Scientist: The target is a DUF3293 domain-containing protein from Photobacterium: MAESSRQTVSHAMSSGESDSQALYRLWQNYQQIIFRADQALPFTTFAILTAFNPESIVLSCKENHQRQASLEAALFKLGYSFQPLDCSAPDGSWHEPSLAVAIDMVSARKIAARWHQNALYWVTQQQLTLVPVLLEKQGLTPTVLGAWQTYLHIEGSA

The starting minibinder is: MDRFYRAFDRSMDRFDMVVDHEEAADEFDDRFERFVRRVEEADDREELVEELYEEIVEVIAELVPEDDRERAVGIFFSLRNQLLTQVREMEENQ

Here is the predicted structure of the unmutated complex.
Amino acid sequence: MAESSRQTVSHAMSSGESDSQALYRLWQNYQQIIFRADQALPFTTFAILTAFNPESIVLSCKENHQRQASLEAALFKLGYSFQPLDCSAPDGSWHEPSLAVAIDMVSARKIAARWHQNALYWVTQQQLTLVPVLLEKQGLTPTVLGAWQTYLHIEGSA
Amino acid sequence: MDRFYRAFDRSMDRFDMVVDHEEAADEFDDRFERFVRRVEEADDREELVEELYEEIVEVIAELVPEDDRERAVGIFFSLRNQLLTQVREMEENQ
């Protein structure tokens, strides 16, 4: 299983780094991101959510996939349209399955919080924003990352 | 074509990891192969995707243990959404 940017806080904490330093580094790591998909996404306003590694606590591959399948089931039952994509480090050192979900910001934050996620990515008007969820209580605020198209890599002949 | 197989193979890998039910997986393979044989020449490709999804849900209801059914449906609903996008792109490129 590829290591996610959320796992970086866990490793930093084990090295004796201060809580504030670890938080800052985690937020910086979440900004170093690429999204990979096999096909164009059919949404113009959407959130990118995952159930993997809640609160950046690494779980087994099986547990993470069970959580992801449960998130998909929940989104289906709530009536949201969604499509999978991968989040990864720009250097390819880790990747994490995620879902692009056509949803409003308020509902996205509630779902992300229910699944114990530190943050989510938000796209509207072709702008990508990193939005704190659980980390909001630690003082973090949304950070604009830039033009969505520069972060999305479509694989294959497209 | 290649993207159909990639999406299906990823969904099957996830199903095997989460549920691990060999008879259901064999049934999914059979239905998916039938879909692939028909999709390029179909009059209504989106209807074929919905047909495949409905057949998969029927297999889940028949063979997959009750405790695993919701997760299985979620996995294959994700496949349905990917296949819908792929067939729409085929029509745009005609």
């Amino acid at each position: 299983m590829a290591e996610s940017s959320r796992q970086t806080v866990s490793h930093a904490m084990s090295s004796g780094e201060s809580d504030s330093q670890a938080l800052y580094r985690l937020w910086q790591n979440y900004q170093q991101i690429i999204f990979r998909a096999d096909q164009a996404l059919p949404f113009t306003t959407f959130a990118i959510l995952t159930a993997f590694n809640p609160e950046s606590i690494v779980l087994s591959c099986k547990e993470n996939h069970q959580r992801q399948a449960s998130l998909e089931a929940a989104l289906f039952k709530l009536g949201y349209s969604f499509q999978p994509l991968d989040c990864s480090a720009p250097d390819g050192s880790w990747h994490e399955p995620s879902l692009a979900v056509a949803i409003d910001m308020v509902s996205a934050r509630k779902i992300a919080a229910r699944w114990h996620q530190n943050a989510l990515y938000w796209v509207t008007q072709q702008q990508l924003t990193l939005v704190p969820v659980l980390l909001e209580k630690q003082g973090l605020t949304p950070t604009v990352l830039g033009a969505w198209q520069t972060y999305l890599h479509i694989e294959g002949s497209a | 074509m290649d993207r159909f197989y990639r999406a299906f193979d990823r969904s099957m890998d996830r199903f095997d990891m989460v549920v691990d039910h060999e008879e259901a997986a064999d049934e999914f393979d059979d239905r998916f192969e039938r879909f692939v044989r028909r999709v390029e020449e179909a009059d209504d490709r989106e209807e074929l995707v919905e047909e495949l999804y409905e057949e998969i849900v029927e297999v889940i209801a028949e063979l997959v243990p009750e405790d695993d059914r919701e997760r299985a449906v979620g996995i294959f609903f994700s496949l349905r959404n990917q296949l819908l996008t792929q067939v729409r792109e085929m029509e745009e490129n005609q």

Colleague: All the structures and outcomes here are computed predictions, untested by experiment.

Scientist: If the binder were built with R14→Y, G74→R and N81→I, would it beat the starting design?

Colleague: Probably not; it is predicted to fall far short, with no reliable bound pose. Binder R14 originally rests on target H65 and forms a salt bridge with target E72, while binder N81 hydrogen-bonds to the backbone of target F82. Tyrosine lacks the charge and isoleucine the polar group, though no single mutation can be blamed.

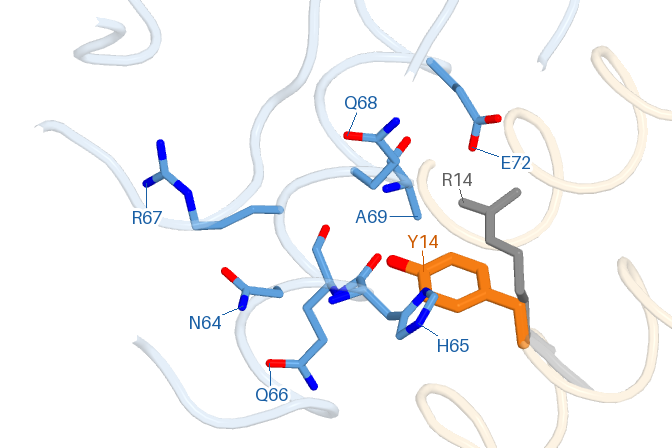
R14→Y overlaid on the earlier pose near target H65 and E72, with the old side chain gray, the new one orange and target residues blue. These views use one predicted model apiece and draw its polar contacts as dashes; the text goes by what most predictions agree on, which may be fewer bonds.

Scientist: Is the E70→Q version a better binder than the current lead, which is still the starting design?

Colleague: No, it is modelled as a far poorer one. Binder E70, on helix 4, forms a salt bridge with target K77. Glutamine is similar in size but neutral, and no convincing pose remains, suggesting that the charge matters.

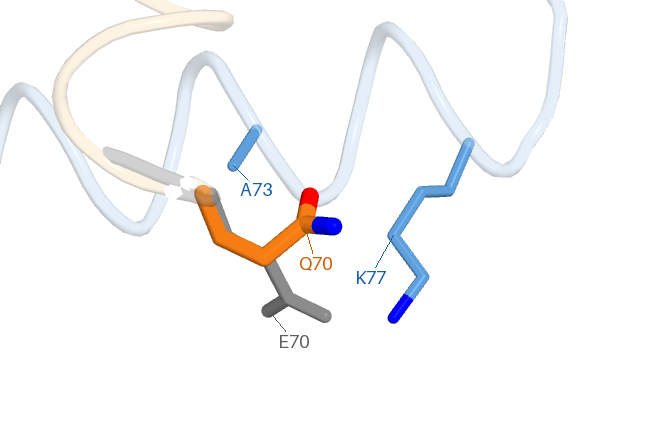
E70→Q overlaid on the earlier pose beside target A73 and K77.

Scientist: Would R6→V, R14→Q and E70→L make a stronger or weaker candidate?

Colleague: Much weaker, by prediction. These binder positions lose the charges that pair with target D38, E72 and K77, respectively, which may explain why the variant cannot be placed reliably.

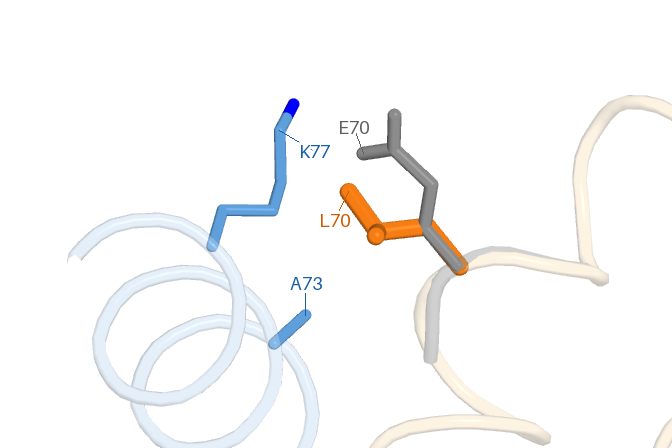
E70→L overlaid on the earlier pose near target A73 and K77.

Scientist: True or false: V18→E, S78→F and Q82→W would boost affinity.

Colleague: False; predicted affinity drops sharply, and the pose is uncertain. In the current lead, binder V18 lies against target H65 and Q66, binder S78 hydrogen-bonds to target E72, and binder Q82 touches target Q39 and P84. The new rings may crowd helix 4's contact surface, and phenylalanine cannot replace serine's hydroxyl.

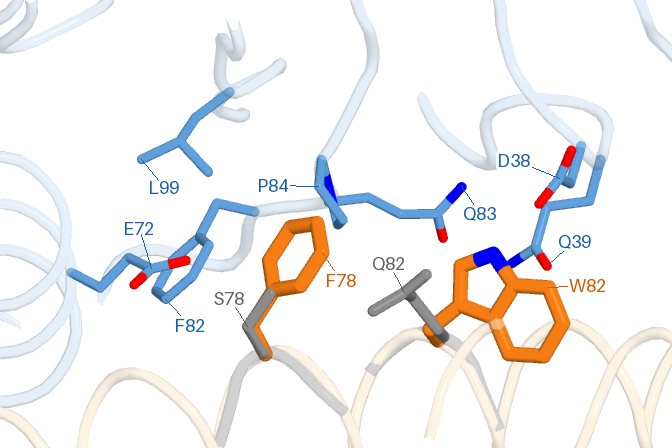
S78→F and Q82→W overlaid on the earlier pose near target Q39, E72 and P84.

Scientist: What do F77→H, Q82→H and E89→D do to binding strength?

Colleague: Predicted strength decreases. Binder H77 still meets target F76 and F82, but is more polar, probably a poorer match for those rings. Binder H82 hydrogen-bonds to target D38 in place of Q39, and binder D89 makes no lasting contact. Binder R6 and R10 also lose their salt bridges to target D38, which rearranged hydrogen bonds from binder R3 and Q86 may not offset.

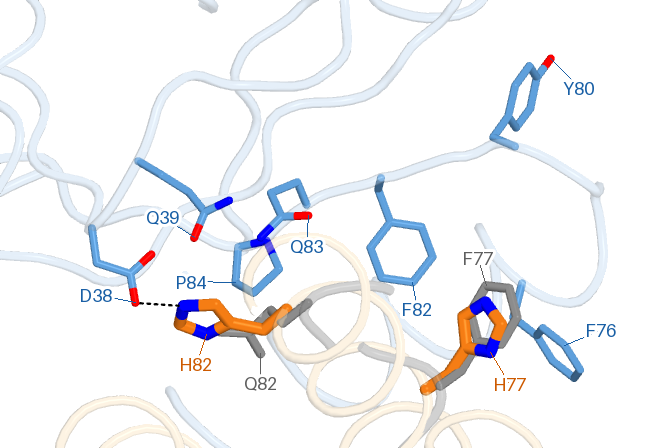
Q82→H and F77→H with target D38, F76, F82 and P84.

Scientist: Would R6→I outcompete the current lead?

Colleague: No, it is expected to lose heavily, without a dependable pose. Isoleucine cannot reproduce binder R6's salt bridge to target D38, and keeping binder R10 apparently isn't enough.

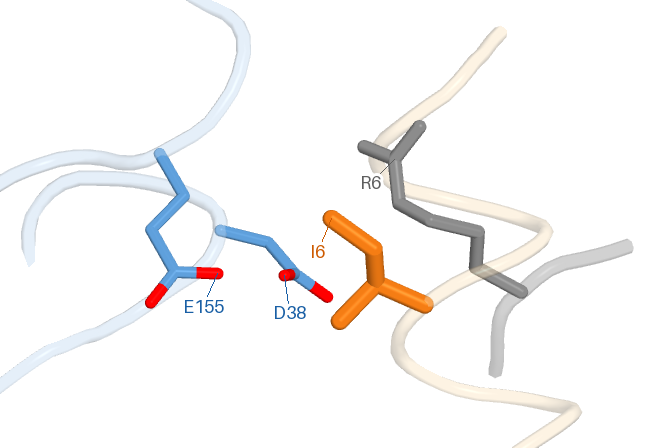
R6→I with target D38 and E155.

Scientist: If R6→S were built, would it beat the current lead?

Colleague: Probably not; it too is predicted to fall far short, its placement unresolved. Since both a hydrophobic and a small polar replacement fare badly, arginine's charge and reach toward target D38 seem important.

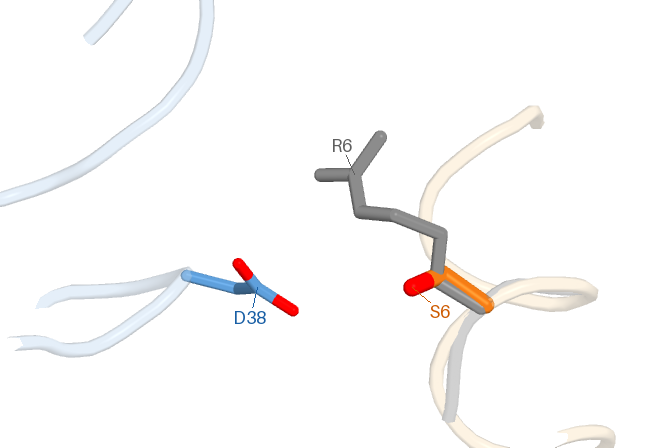
R6→S overlaid on the earlier pose beside target D38.

Scientist: Is the E70→Y version a better binder?

Colleague: No, it is computed to be much poorer, with no settled pose. Tyrosine can hydrogen-bond but, like glutamine and leucine here, offers target K77 no negative charge, the likely common problem.

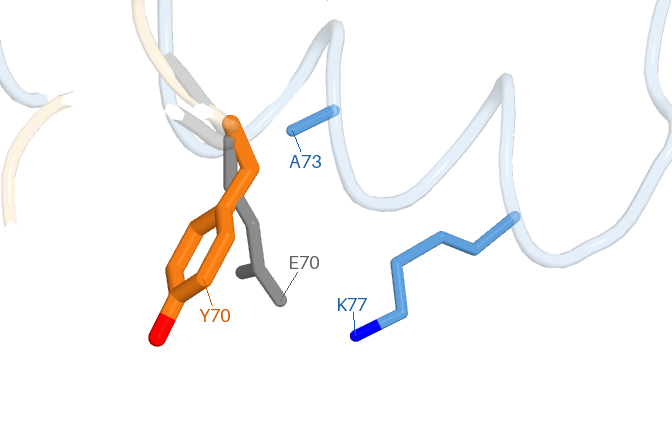
E70→Y overlaid on the earlier pose near target A73 and K77.

Scientist: Would R14→K, R71→E and G74→A be stronger or weaker?

Colleague: Far weaker, the predictions suggest. Lysine keeps the charge facing target E72 but has less reach. Binder R71 lies along target Q66, A69 and S70, where glutamate would shorten the side chain and reverse its charge. Binder G74 only grazes target E72, A73 and F82. Without a trustworthy pose, the cause stays unclear.

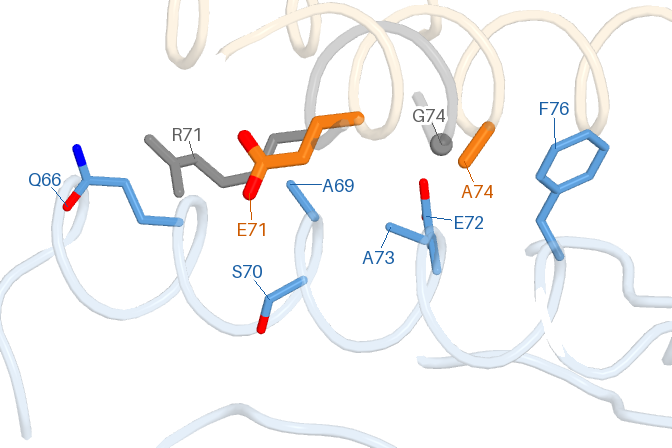
R71→E and G74→A with target Q66, A69, S70 and A73.

Scientist: True or false: R14→W, V73→W and Q82→F would raise affinity.

Colleague: False; modelled affinity falls steeply, and no clear binding arrangement emerges. Tryptophan cannot keep binder R14's salt bridge to target E72. The other rings may be too bulky where binder V73 meets target F76 and binder Q82 meets target P84.

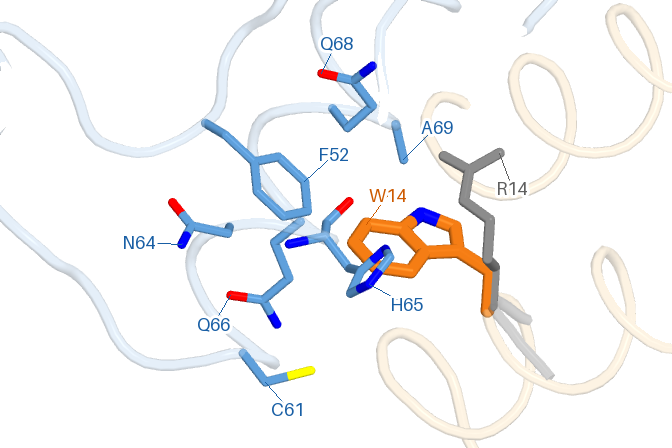
R14→W overlaid on the earlier pose near target H65, Q68 and A69.

Scientist: How do V18→H, G74→W and I75→A affect binding strength?

Colleague: It decreases greatly in the prediction, leaving the pose in doubt. Tryptophan may not fit where glycine sits beside the target helix. Alanine trims the binder side chain that touches target A69, and histidine puts a polar ring by target H65 and Q66. Any of these could contribute.

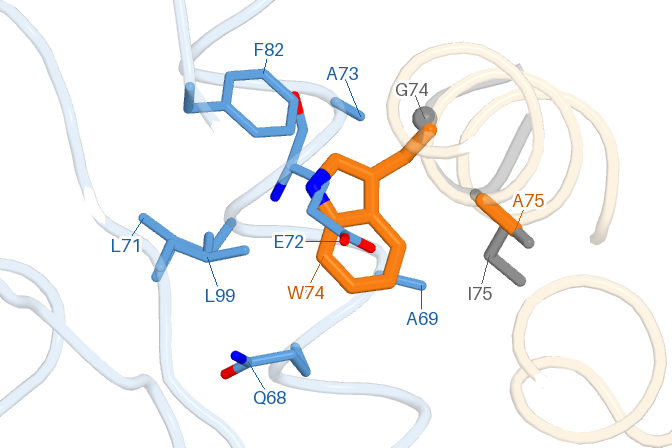
G74→W and I75→A overlaid on the earlier pose near target A69, E72, A73 and F82.

Scientist: Would M17→I outcompete the current lead?

Colleague: Yes, by a wide predicted margin, so it becomes the current lead. Binder I17, on helix 1, nestles against target C61, K62 and H65, just as methionine does. Elsewhere, binder R3 gains contact with target D38, and binder Q82 loses its backbone hydrogen bond to target Q39. A stiffer, branched side chain may fit better, but the contacts don't explain so large a gain.

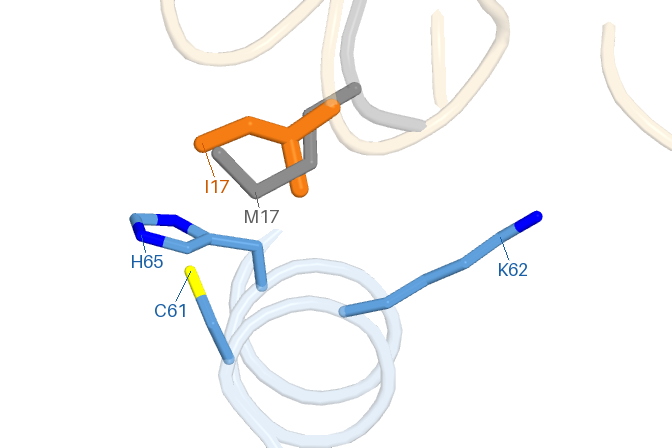
M17→I with target C61, K62 and H65.

Scientist: If R3→Y, R71→W and N81→V were added to that lead, would they improve binding?

Colleague: Probably not; the variant is predicted to fall far behind and has no credible pose. Tyrosine removes a positive charge near target D38, and tryptophan adds bulk against the target helix at Q66, A69 and S70. Valine's side chain cannot hydrogen-bond to the backbone of target F82. Their effects can't be separated.

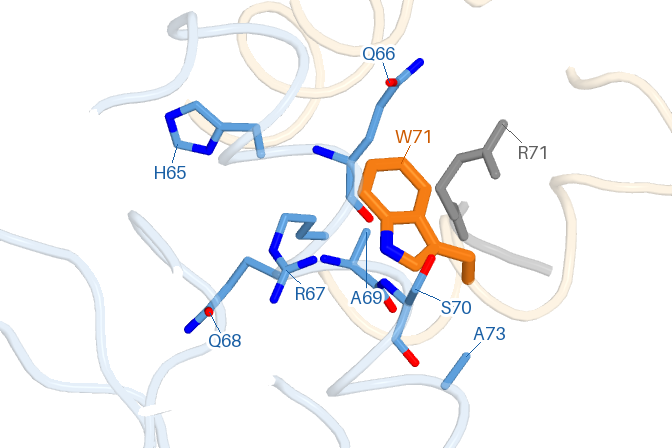
R71→W overlaid on the earlier pose near target Q66, A69 and S70.

Scientist: Is the version with N81→H, Q82→I and Q86→T a better binder?

Colleague: No, it is modelled as far poorer. Yet binder H81 keeps the hydrogen bond to target F82's backbone, binder I82 touches target P84 and regains the backbone bond to target Q39, and binder T86 still bonds to that glutamine. The contacts don't account for the loss.

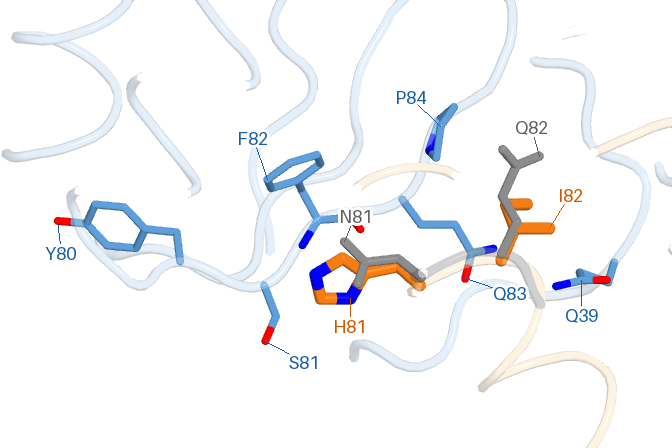
N81→H and Q82→I with target Q39, S81, F82 and P84.

Scientist: Would R71→Q, Q82→E and E89→I make a stronger or weaker candidate?

Colleague: Stronger, by prediction, and all three join I17 in the current lead. Binder Q71 stays against target A69 and adds hydrogen bonds to target S70 and the backbone of Q66. Binder I89 rests on target Q39, which glutamate hardly reaches. These gains may outweigh placing binder E82, still touching target P84, near the like charge of target D38.

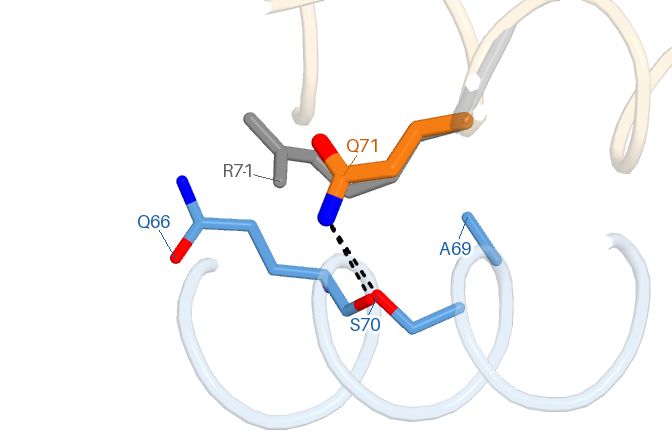
R71→Q with target Q66, A69 and S70.

Scientist: True or false: F77→Y, S78→T and T85→N would boost affinity.

Colleague: True; predicted affinity rises, and all three are kept. Binder Y77 preserves aromatic contact with target F76 and F82. Binder T78 keeps serine's hydrogen bond to target E72 and contact with P84, adding packing against target E72 and F82. Binder N85 trades a hydrogen bond to target Q83 for one to target A40's backbone, and touches target P42 and Q83. Binder N81 gains a backbone hydrogen bond to target Q83, while binder Q86 loses its bond to target Q39. The credit belongs to the set.

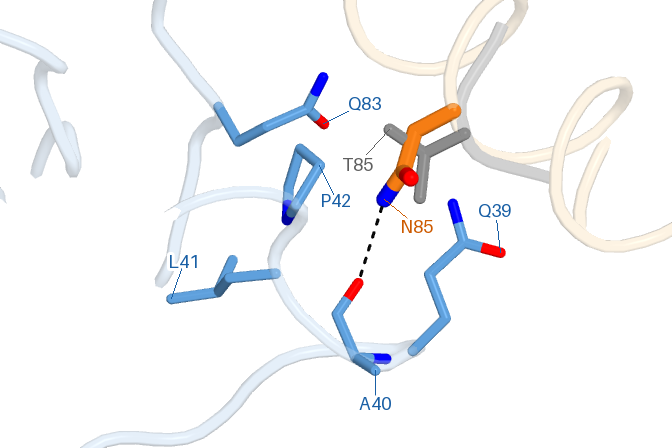
T85→N with target Q39, A40, P42 and Q83.

Scientist: Which design is best overall?

Colleague: The one carrying M17→I, R71→Q, F77→Y, S78→T, Q82→E, T85→N and E89→I, predicted to bind far better than the start: MDRFYRAFDRSMDRFDIVVDHEEAADEFDDRFERFVRRVEEADDREELVEELYEEIVEVIAELVPEDDREQAVGIFYTLRNELLNQVRIMEENQ

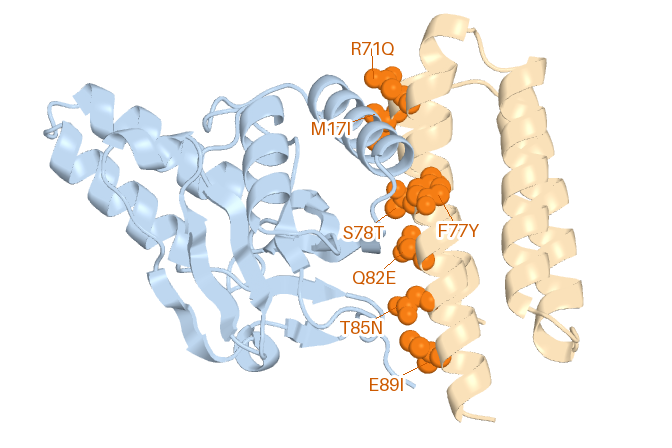
The final complex, with the target pale blue, the binder pale orange and side chains that differ from the start as orange spheres.

Scientist: What does this target want from a binder?

Colleague: The predictions favor complementary charges: binder R6 and R10 facing target D38, binder R14 facing target E72, and binder E70 facing target K77. Single mutations support this at binder positions 6 and 70. They also favor isoleucine at 17, against target C61, K62 and H65.

With less certainty, combined mutations favor binder tyrosine or phenylalanine at 77, a small hydroxyl-bearing residue at 78, hydrogen-bonding amides at 71, 81 and 85, and isoleucine at 89. The predictions argue against removing the salt bridges or putting bulky rings at binder positions 14, 71, 73, 74, 78 and 82, although those rings appear only alongside other mutations.